# Replacing side chains in a minibinder against ribonuclease VapC

Our target was ribonuclease VapC from Verrucomicrobiota.

Target sequence: MKAASLDSSAWIEIAHRGANAAAFLQALADPASVIVSTIALYEVWKYSSVHGDETRANQLLEFMQQGIVVPPDSHLAIQAARLSIRHKLAMADSLIYATALAHNTILWTQDDDFKTLPHVRHLAKARNV

Starting binder: SKEERKRRARRWVRALARLLKSIIKDLIEAAKKGEISDEELIDAIESLLNAFRLILKQAKKAQ

Predicted starting complex, target first:
Amino acid sequence: MKAASLDSSAWIEIAHRGANAAAFLQALADPASVIVSTIALYEVWKYSSVHGDETRANQLLEFMQQGIVVPPDSHLAIQAARLSIRHKLAMADSLIYATALAHNTILWTQDDDFKTLPHVRHLAKARNV
Amino acid sequence: SKEERKRRARRWVRALARLLKSIIKDLIEAAKKGEISDEELIDAIESLLNAFRLILKQAKKAQ
């Protein structure tokens, strides 16, 4: 299995309904090949807290941290800014994408903002099809 | 190393099993509240277990 990164939308899909969970779980088969941005940790916890499910948030974060957790350094932050301008990505999305590229992973996501970008595996939400 | 990959794979599977247990518990509670049907509950659990089986298959290959 190729090395993988998941954005927060993909992590949340695994945790909450399972419609695309099987596909996203394929990316998680080898934890030595799963890169987890600290930005994704931030977004997952924040999302779960806003929606009142802190127990699930803590369990998901414990699972995510079994992968290879990567914070941005200064070089990565600048590369993320370039990607944000070029592809019109929000700051968090650009940091996650930059991390995925720097570690030679495929970024798995449900977020349409990544849909046409290189090195991305995009899965449309089943309810919106 | 190969030994480190095996240990990581075992931890990964155990952590995923704990997460799936939590998700299934919440699905059962949702069904009790009428938020999903019993059929929707069963379908969701089957989908999650099938995905878990794929990960177990990959973990066996790593050994």
């Amino acid at each position: 299995m190729k090395a993988a990164s998941l954005d927060s939308s993909a992590w949340i899909e695994i945790a909450h309904r399972g419609a695309n969970a099987a596909a996203f779980l394929q990316a998680l088969a080898d934890p030595a090949s799963v890169i987890v941005s600290t930005i994704a940790l931030y977004e997952v916890w924040k999302y779960s807290s806003v929606h009142g499910d802190e127990t699930r948030a803590n369990q998901l974060l414990e699972f995510m941290q079994q992968g290879i957790v990567v914070p941005p350094d200064s070089h990565l932050a600048i590369q993320a800014a370039r990607l944000s301008i070029r592809h019109k990505l929000a700051m968090a999305d650009s940091l996650i994408y930059a991390t995925a590229l720097a570690h030679n992973t495929i970024l798995w996501t449900q977020d349409d903002d990544f849909k046409t970008l290189p090195h991305v595996r995009h899965l449309a939400k089943a309810r919106n099809v | 190393s190969k030994e480190e990959r095996k240990r990581r794979a075992r931890r990964w599977v155990r952590a995923l099993a704990r997460l799936l247990k939590s998700i299934i518990k919440d699905l059962i509670e949702a069904a009790k509240k009428g938020e999903i049907s019993d059929e929707e509950l069963i379908d969701a659990i089957e989908s999650l277990l099938n995905a878990f089986r794929l990960i177990l298959k990959q973990a066996k290959k790593a050994q």

Every structure here was modelled, and every verdict on binding is a prediction rather than a measurement.

## S47D

We began with S47D, in the binder's second helix, where serine had no steady target contact. What it did, basically, was leave predicted binding as it was. Aspartate only grazed target A22, and the starting design remained the running best.

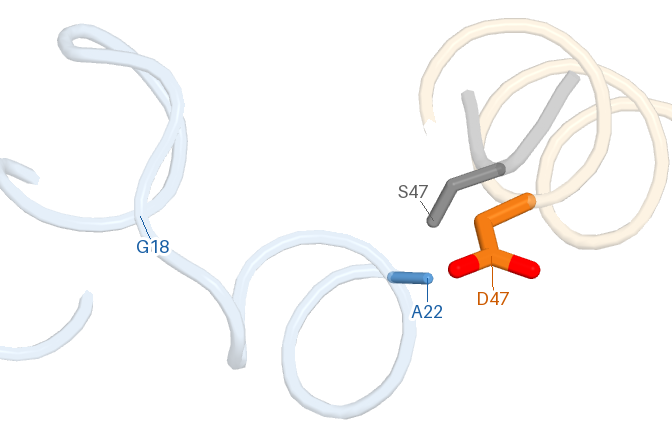
S47D near target G18 and A22, with the old side chain gray, the new one orange and target residues blue. Throughout, dashed lines are the polar contacts of just the one model drawn; the discussion ignores those that don't recur across predictions.

## R8K

R8K changed a first-helix arginine resting on target P31 and A32. Were it adopted, the target would be held about equally tightly, the model said. Lysine kept the charge but merely brushed target P31 and Q66 through I68. Arginine stayed.

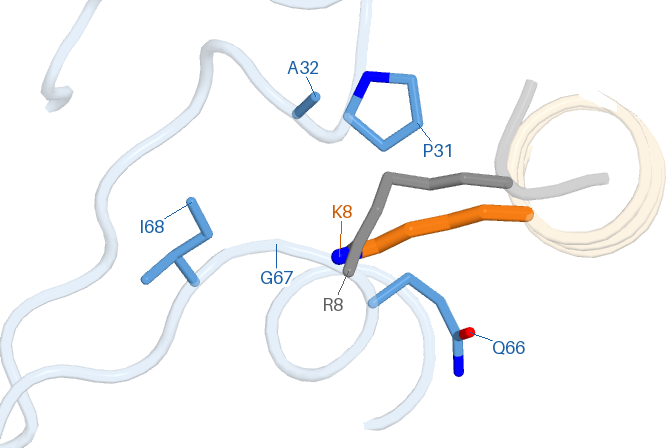
R8K with target P31, A32 and Q66 through I68.

## I23L

I23L altered a first-helix residue lying against target A15 and R56. In silico, this candidate's affinity was on par with the running best. Leucine could not be placed reliably, so we kept isoleucine.

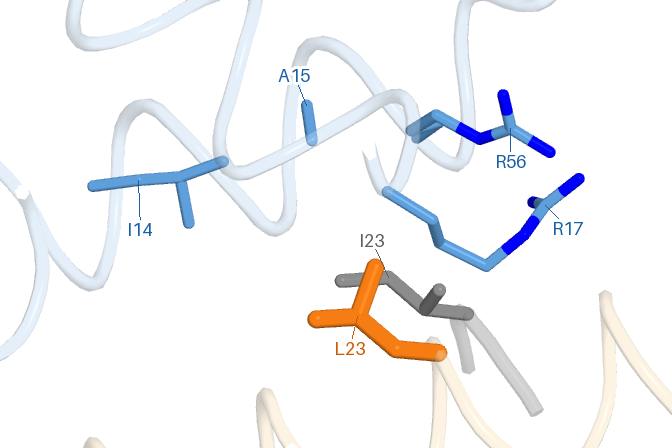
I23L with target I14, A15, R17 and R56.

## L54E

L54E put a charge in the second helix, where leucine had no lasting target contact. Following this replacement, the binder was expected to bind about as tightly as before. Glutamate's position was uncertain, and leucine remained.

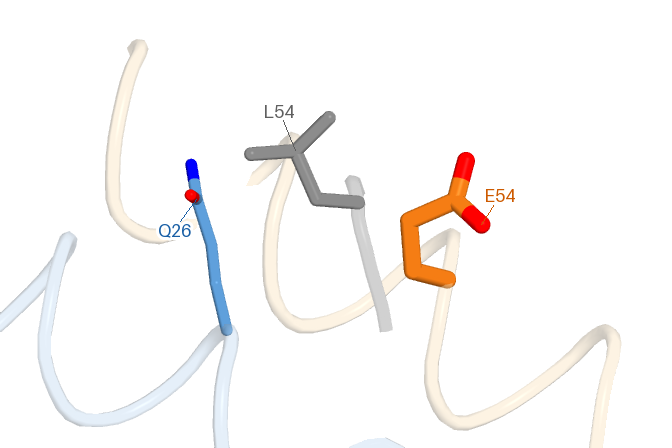
L54E beside target Q26.

## A44R

A44R lengthened a second-helix alanine that also lacked a steady partner. What it did was boost predicted binding enormously, making this the running best.

Arginine hydrogen-bonded to the backbone of target R17 and lay against target A19, its reach probably letting it grip a loop that alanine could not. Elsewhere, binder E35 gained a salt bridge with target R17 and binder R8 a hydrogen bond to the target's G67 backbone, while binder S22 lost one to target R56.

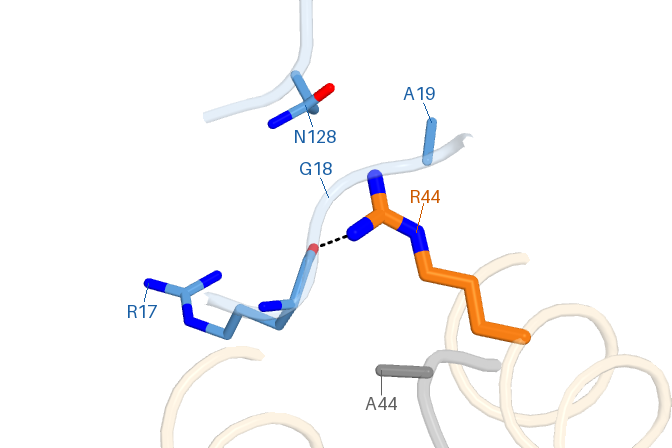
A44R with target R17, G18, A19 and N128.

## A51T

A51T changed a second-helix alanine nestled against target A22 and L25. With it, the target would be held far more weakly, by prediction, so alanine stayed.

Threonine hydrogen-bonded to the target's A22 backbone and touched its L25 and Q26, but binder R8, A15 and L16 each lost a contact. Perhaps branching so near the backbone disturbed how the helices sat.

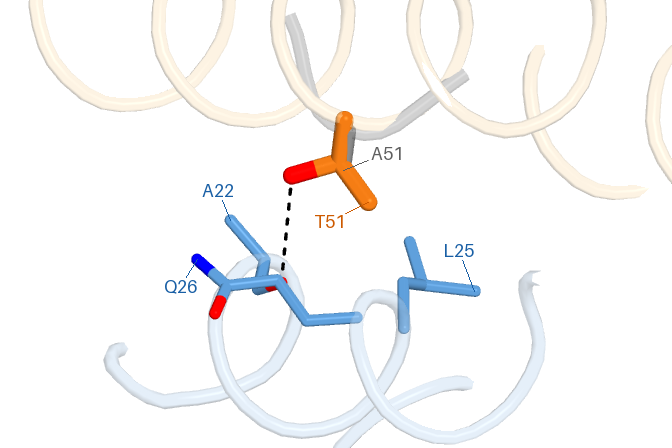
A51T with target A22, L25 and Q26.

## W12R

W12R replaced a first-helix tryptophan that hydrogen-bonded to the target's L28 backbone and lay against its L28, P31, V34, F63 and Q66. Computed affinity roughly matched the running best, which kept its place.

Arginine bonded to the backbones of target L28 and A29 and still touched its P31, F63 and Q66. A long side chain ending in hydrogen-bond donors could apparently stand in for the ring.

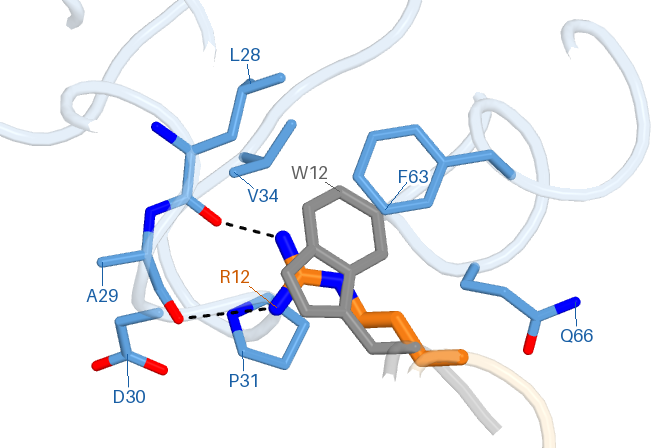
W12R with target L28, A29, P31, V34, F63 and Q66.

## L16R

L16R put a charge in the first helix, where leucine met target L25 and F63. Following it, the binder was predicted to bind far less tightly, and leucine stayed. The model could not settle on a placement for arginine, but burying a charge against such oily partners was plausibly costly.

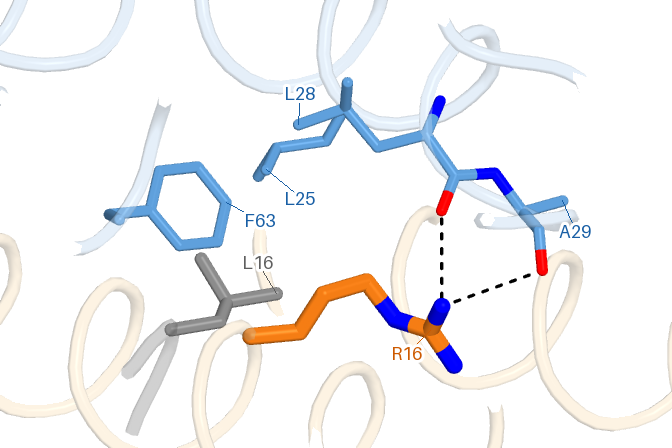
L16R with target L25, L28, A29 and F63.

## A51N

A51N returned to the alanine facing target A22 and L25. What it did was cut predicted binding sharply, and it was dropped. Asparagine's geometry was unresolved, so we could only suspect that a short polar side chain sat poorly on this nonpolar surface.

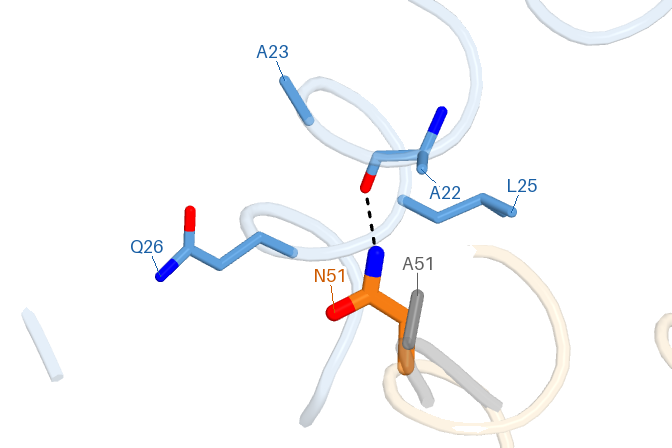
A51N with target A22, A23, L25 and Q26.

## D26N and E35Q

This candidate neutralized two binder acids: first-helix D26, salt-bridged to target R56, and loop residue E35, salt-bridged to target R17. Were both replacements adopted, the modelled hold on the target would be much weaker, so the acids stayed.

Asparagine lay against target R17, and glutamine scarcely reached target V129. Losing both salt bridges was the likely cause, though their shares could not be separated.

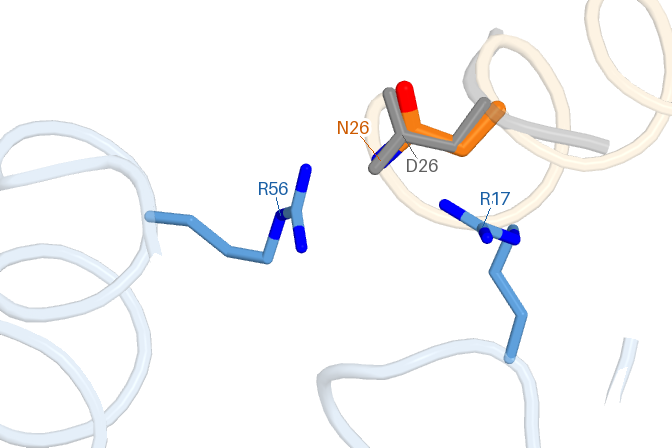
D26N with target R17 and R56.

## I42V and R44A

Both replacements fell in the second helix, where I42 had no steady contact and R44 held target R17 and A19. In silico, affinity fell far below the running best, and neither was kept.

Valine and alanine made no lasting contacts. Since A44R alone had brought a large predicted gain, undoing it probably explained the drop.

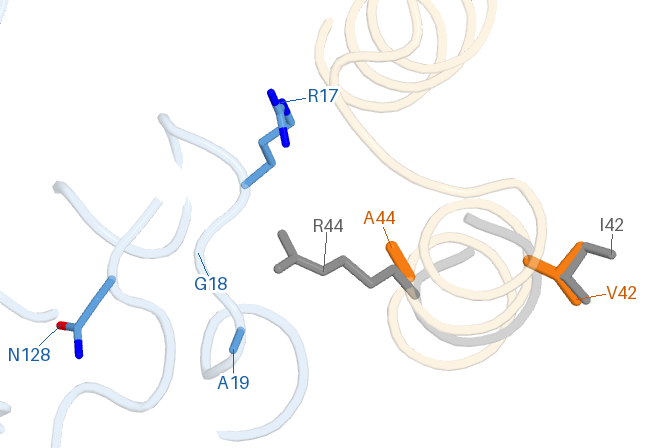
R44A and I42V, with target R17, G18, A19 and N128.

## L27A and E35S

Here first-helix L27 rested on target R17, while binder E35 paired with that arginine's charge. Following the two replacements, the binder was expected to bind less tightly, and we kept the originals. Neither shorter side chain held a contact, suggesting that packing against R17, pairing with it, or both mattered.

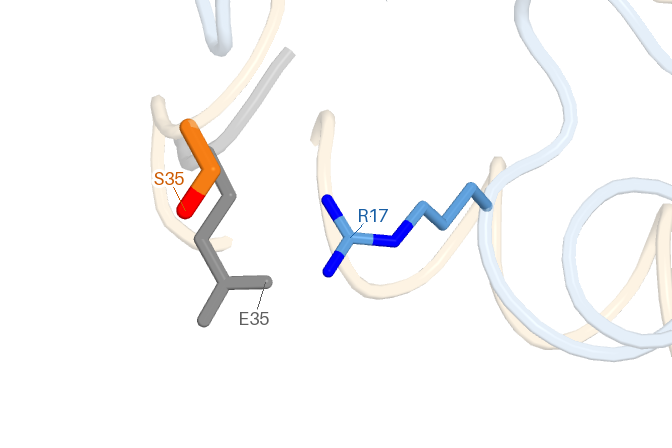
E35S beside target R17.

## W12Y

W12Y revisited the tryptophan that bonded to the target's L28 backbone and covered the surrounding patch. What it did was raise predicted binding, giving us a new running best.

Tyrosine kept that bond and the packing with target L28, P31, F63 and Q66, but lost target V34. The smaller ring may have fitted more comfortably, though the contacts alone did not explain the gain.

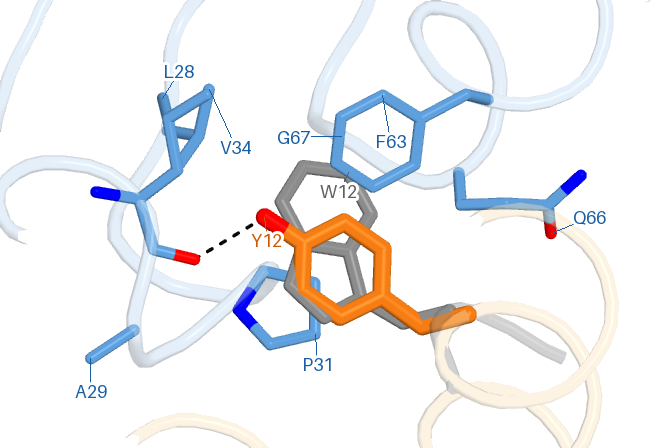
W12Y with target L28, P31, V34, F63 and Q66.

## Q58Y

Q58Y changed a glutamine late in the second helix, against target A29 and D30. With it, the target would be held about as tightly, according to the model. Tyrosine met the same partners, its ring apparently adding little, and glutamine stayed.

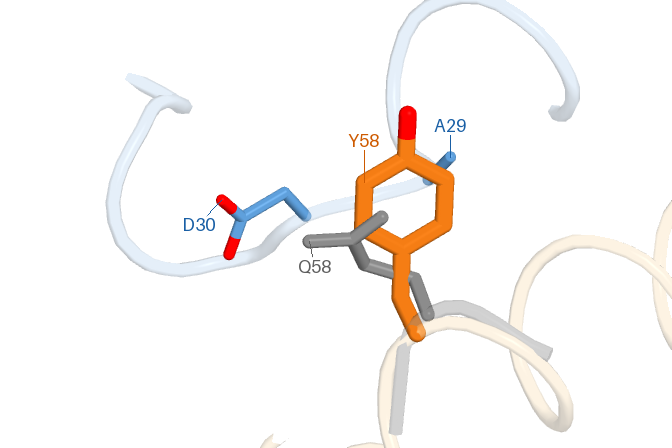
Q58Y with target A29 and D30.

## I23V and S47A

This candidate trimmed binder I23, now against target A15 and R17, and binder S47, which skimmed target A22. Its computed affinity improved over the running best, and both replacements were carried forward.

Valine and alanine kept the same partners, so the contacts offered no explanation. A snugger valine or alanine's preference for helices might have helped, but neither was tested alone.

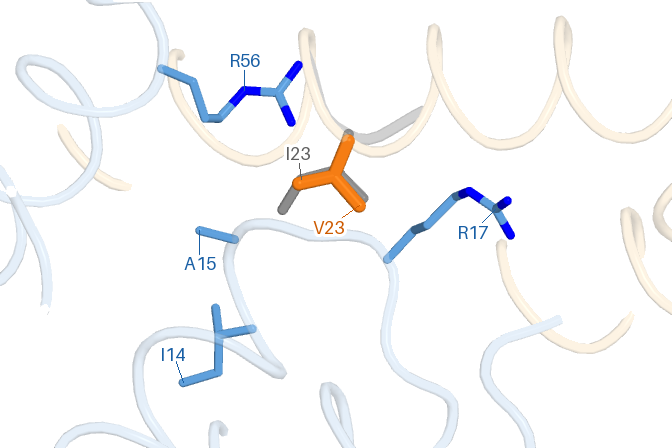
I23V with target I14, A15, R17 and R56.

## Q58Y with V23 and A47 in place

Q58Y came up again, with glutamine now touching only target A29. Following it, the binder was predicted to bind about as tightly as the running best. Tyrosine also reached target D30, to no evident benefit, and was not kept.

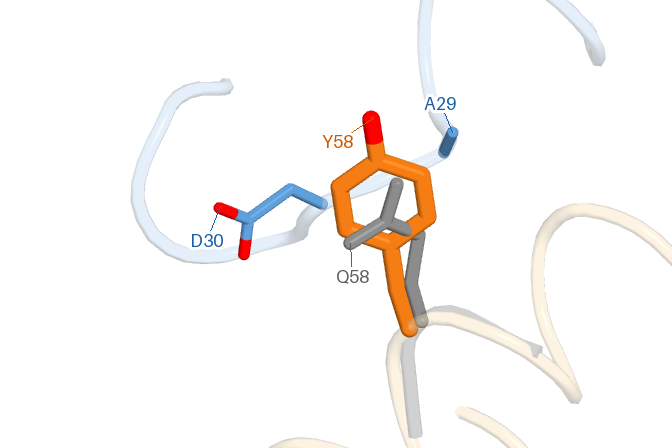
Q58Y with target A29 and D30.

## R11A and A51E

First-helix R11 hydrogen-bonded to target Q66, and binder A51 still faced target A22 and L25. What replacing both did, basically, was leave predicted binding unchanged, so neither replacement went forward. Alanine hardly reached Q66, while glutamate preserved the packing on A22 and L25.

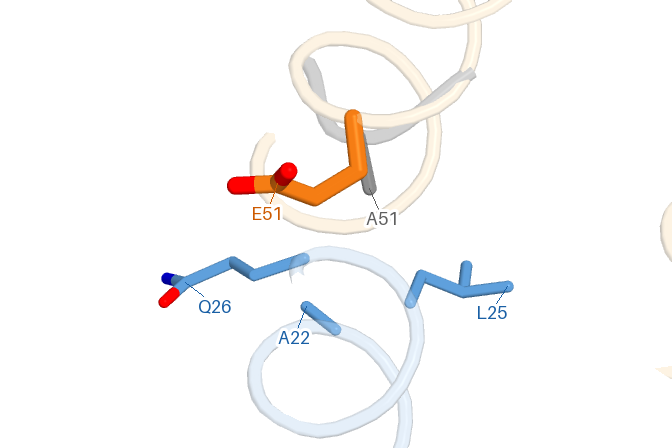
A51E with target A22, L25 and Q26.

## A51E

Next came A51E alone, facing the same target pair. Were it adopted, the modelled grip would be about the same, so alanine remained.

Glutamate again lay against target A22 and L25. Unlike threonine or asparagine, tried on an earlier design, it could perhaps offer a nonpolar stem while holding its polar end clear. The result also suggested that binder R11 contributed little.

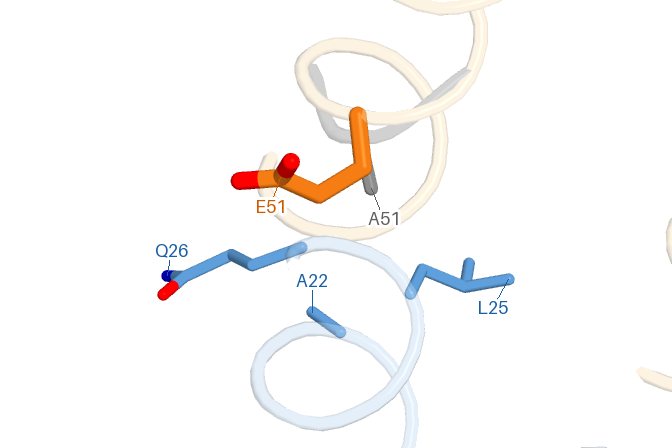
A51E with target A22, L25 and Q26.

## L48N

L48N changed a second-helix leucine resting on target A21 and A22. In silico, affinity declined relative to the running best, and leucine stayed. Asparagine only brushed those alanines and target L25, probably giving up useful hydrophobic packing.

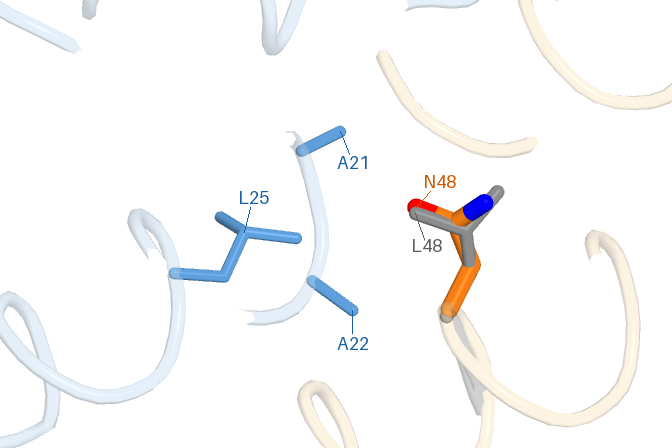
L48N with target A21, A22 and L25.

## What this target wants

The best design combined A44R, W12Y, I23V and S47A. Its interface was modelled with confidence, and its predicted binding far exceeded that of the start.

Final binder: SKEERKRRARRYVRALARLLKSVIKDLIEAAKKGEISDEELIDRIEALLNAFRLILKQAKKAQ

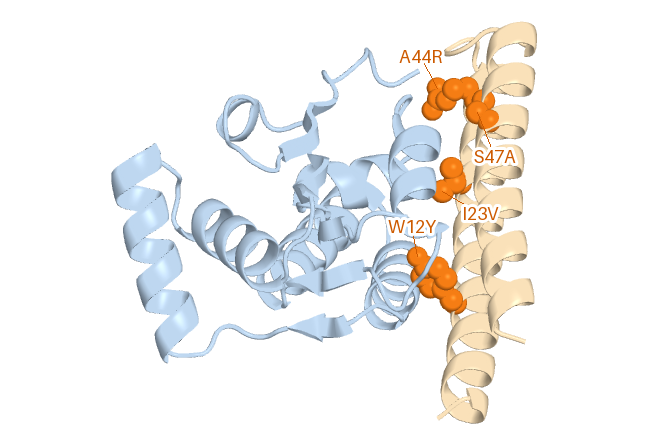
The final complex, with the target pale blue, the binder pale orange and side chains that differ from the start as orange spheres.

The predictions favored a nonpolar center, with binder L16 on target L25 and F63, and binder L48 on target A21 and A22. Binder A15 and L19 also covered target F63 but were never varied. At binder position 12, tyrosine did best, combining a ring with a hydrogen bond to the target's L28 backbone.

Around that center, they favored arginine at binder 44 to reach the target's R17 backbone, the clearest single gain. They also favored keeping binder D26 and E35 opposite target R56 and R17, with L27 alongside, and taking V23 with A47, though these were judged only in pairs.

The changes to avoid, by prediction, were arginine at binder 16, asparagine at 48, threonine or asparagine at 51, and stripping away the partners of the target's arginines. Binder position 51 accepted alanine or glutamate, while the replacements tried at 8, 11, 54 and 58 made little computed difference.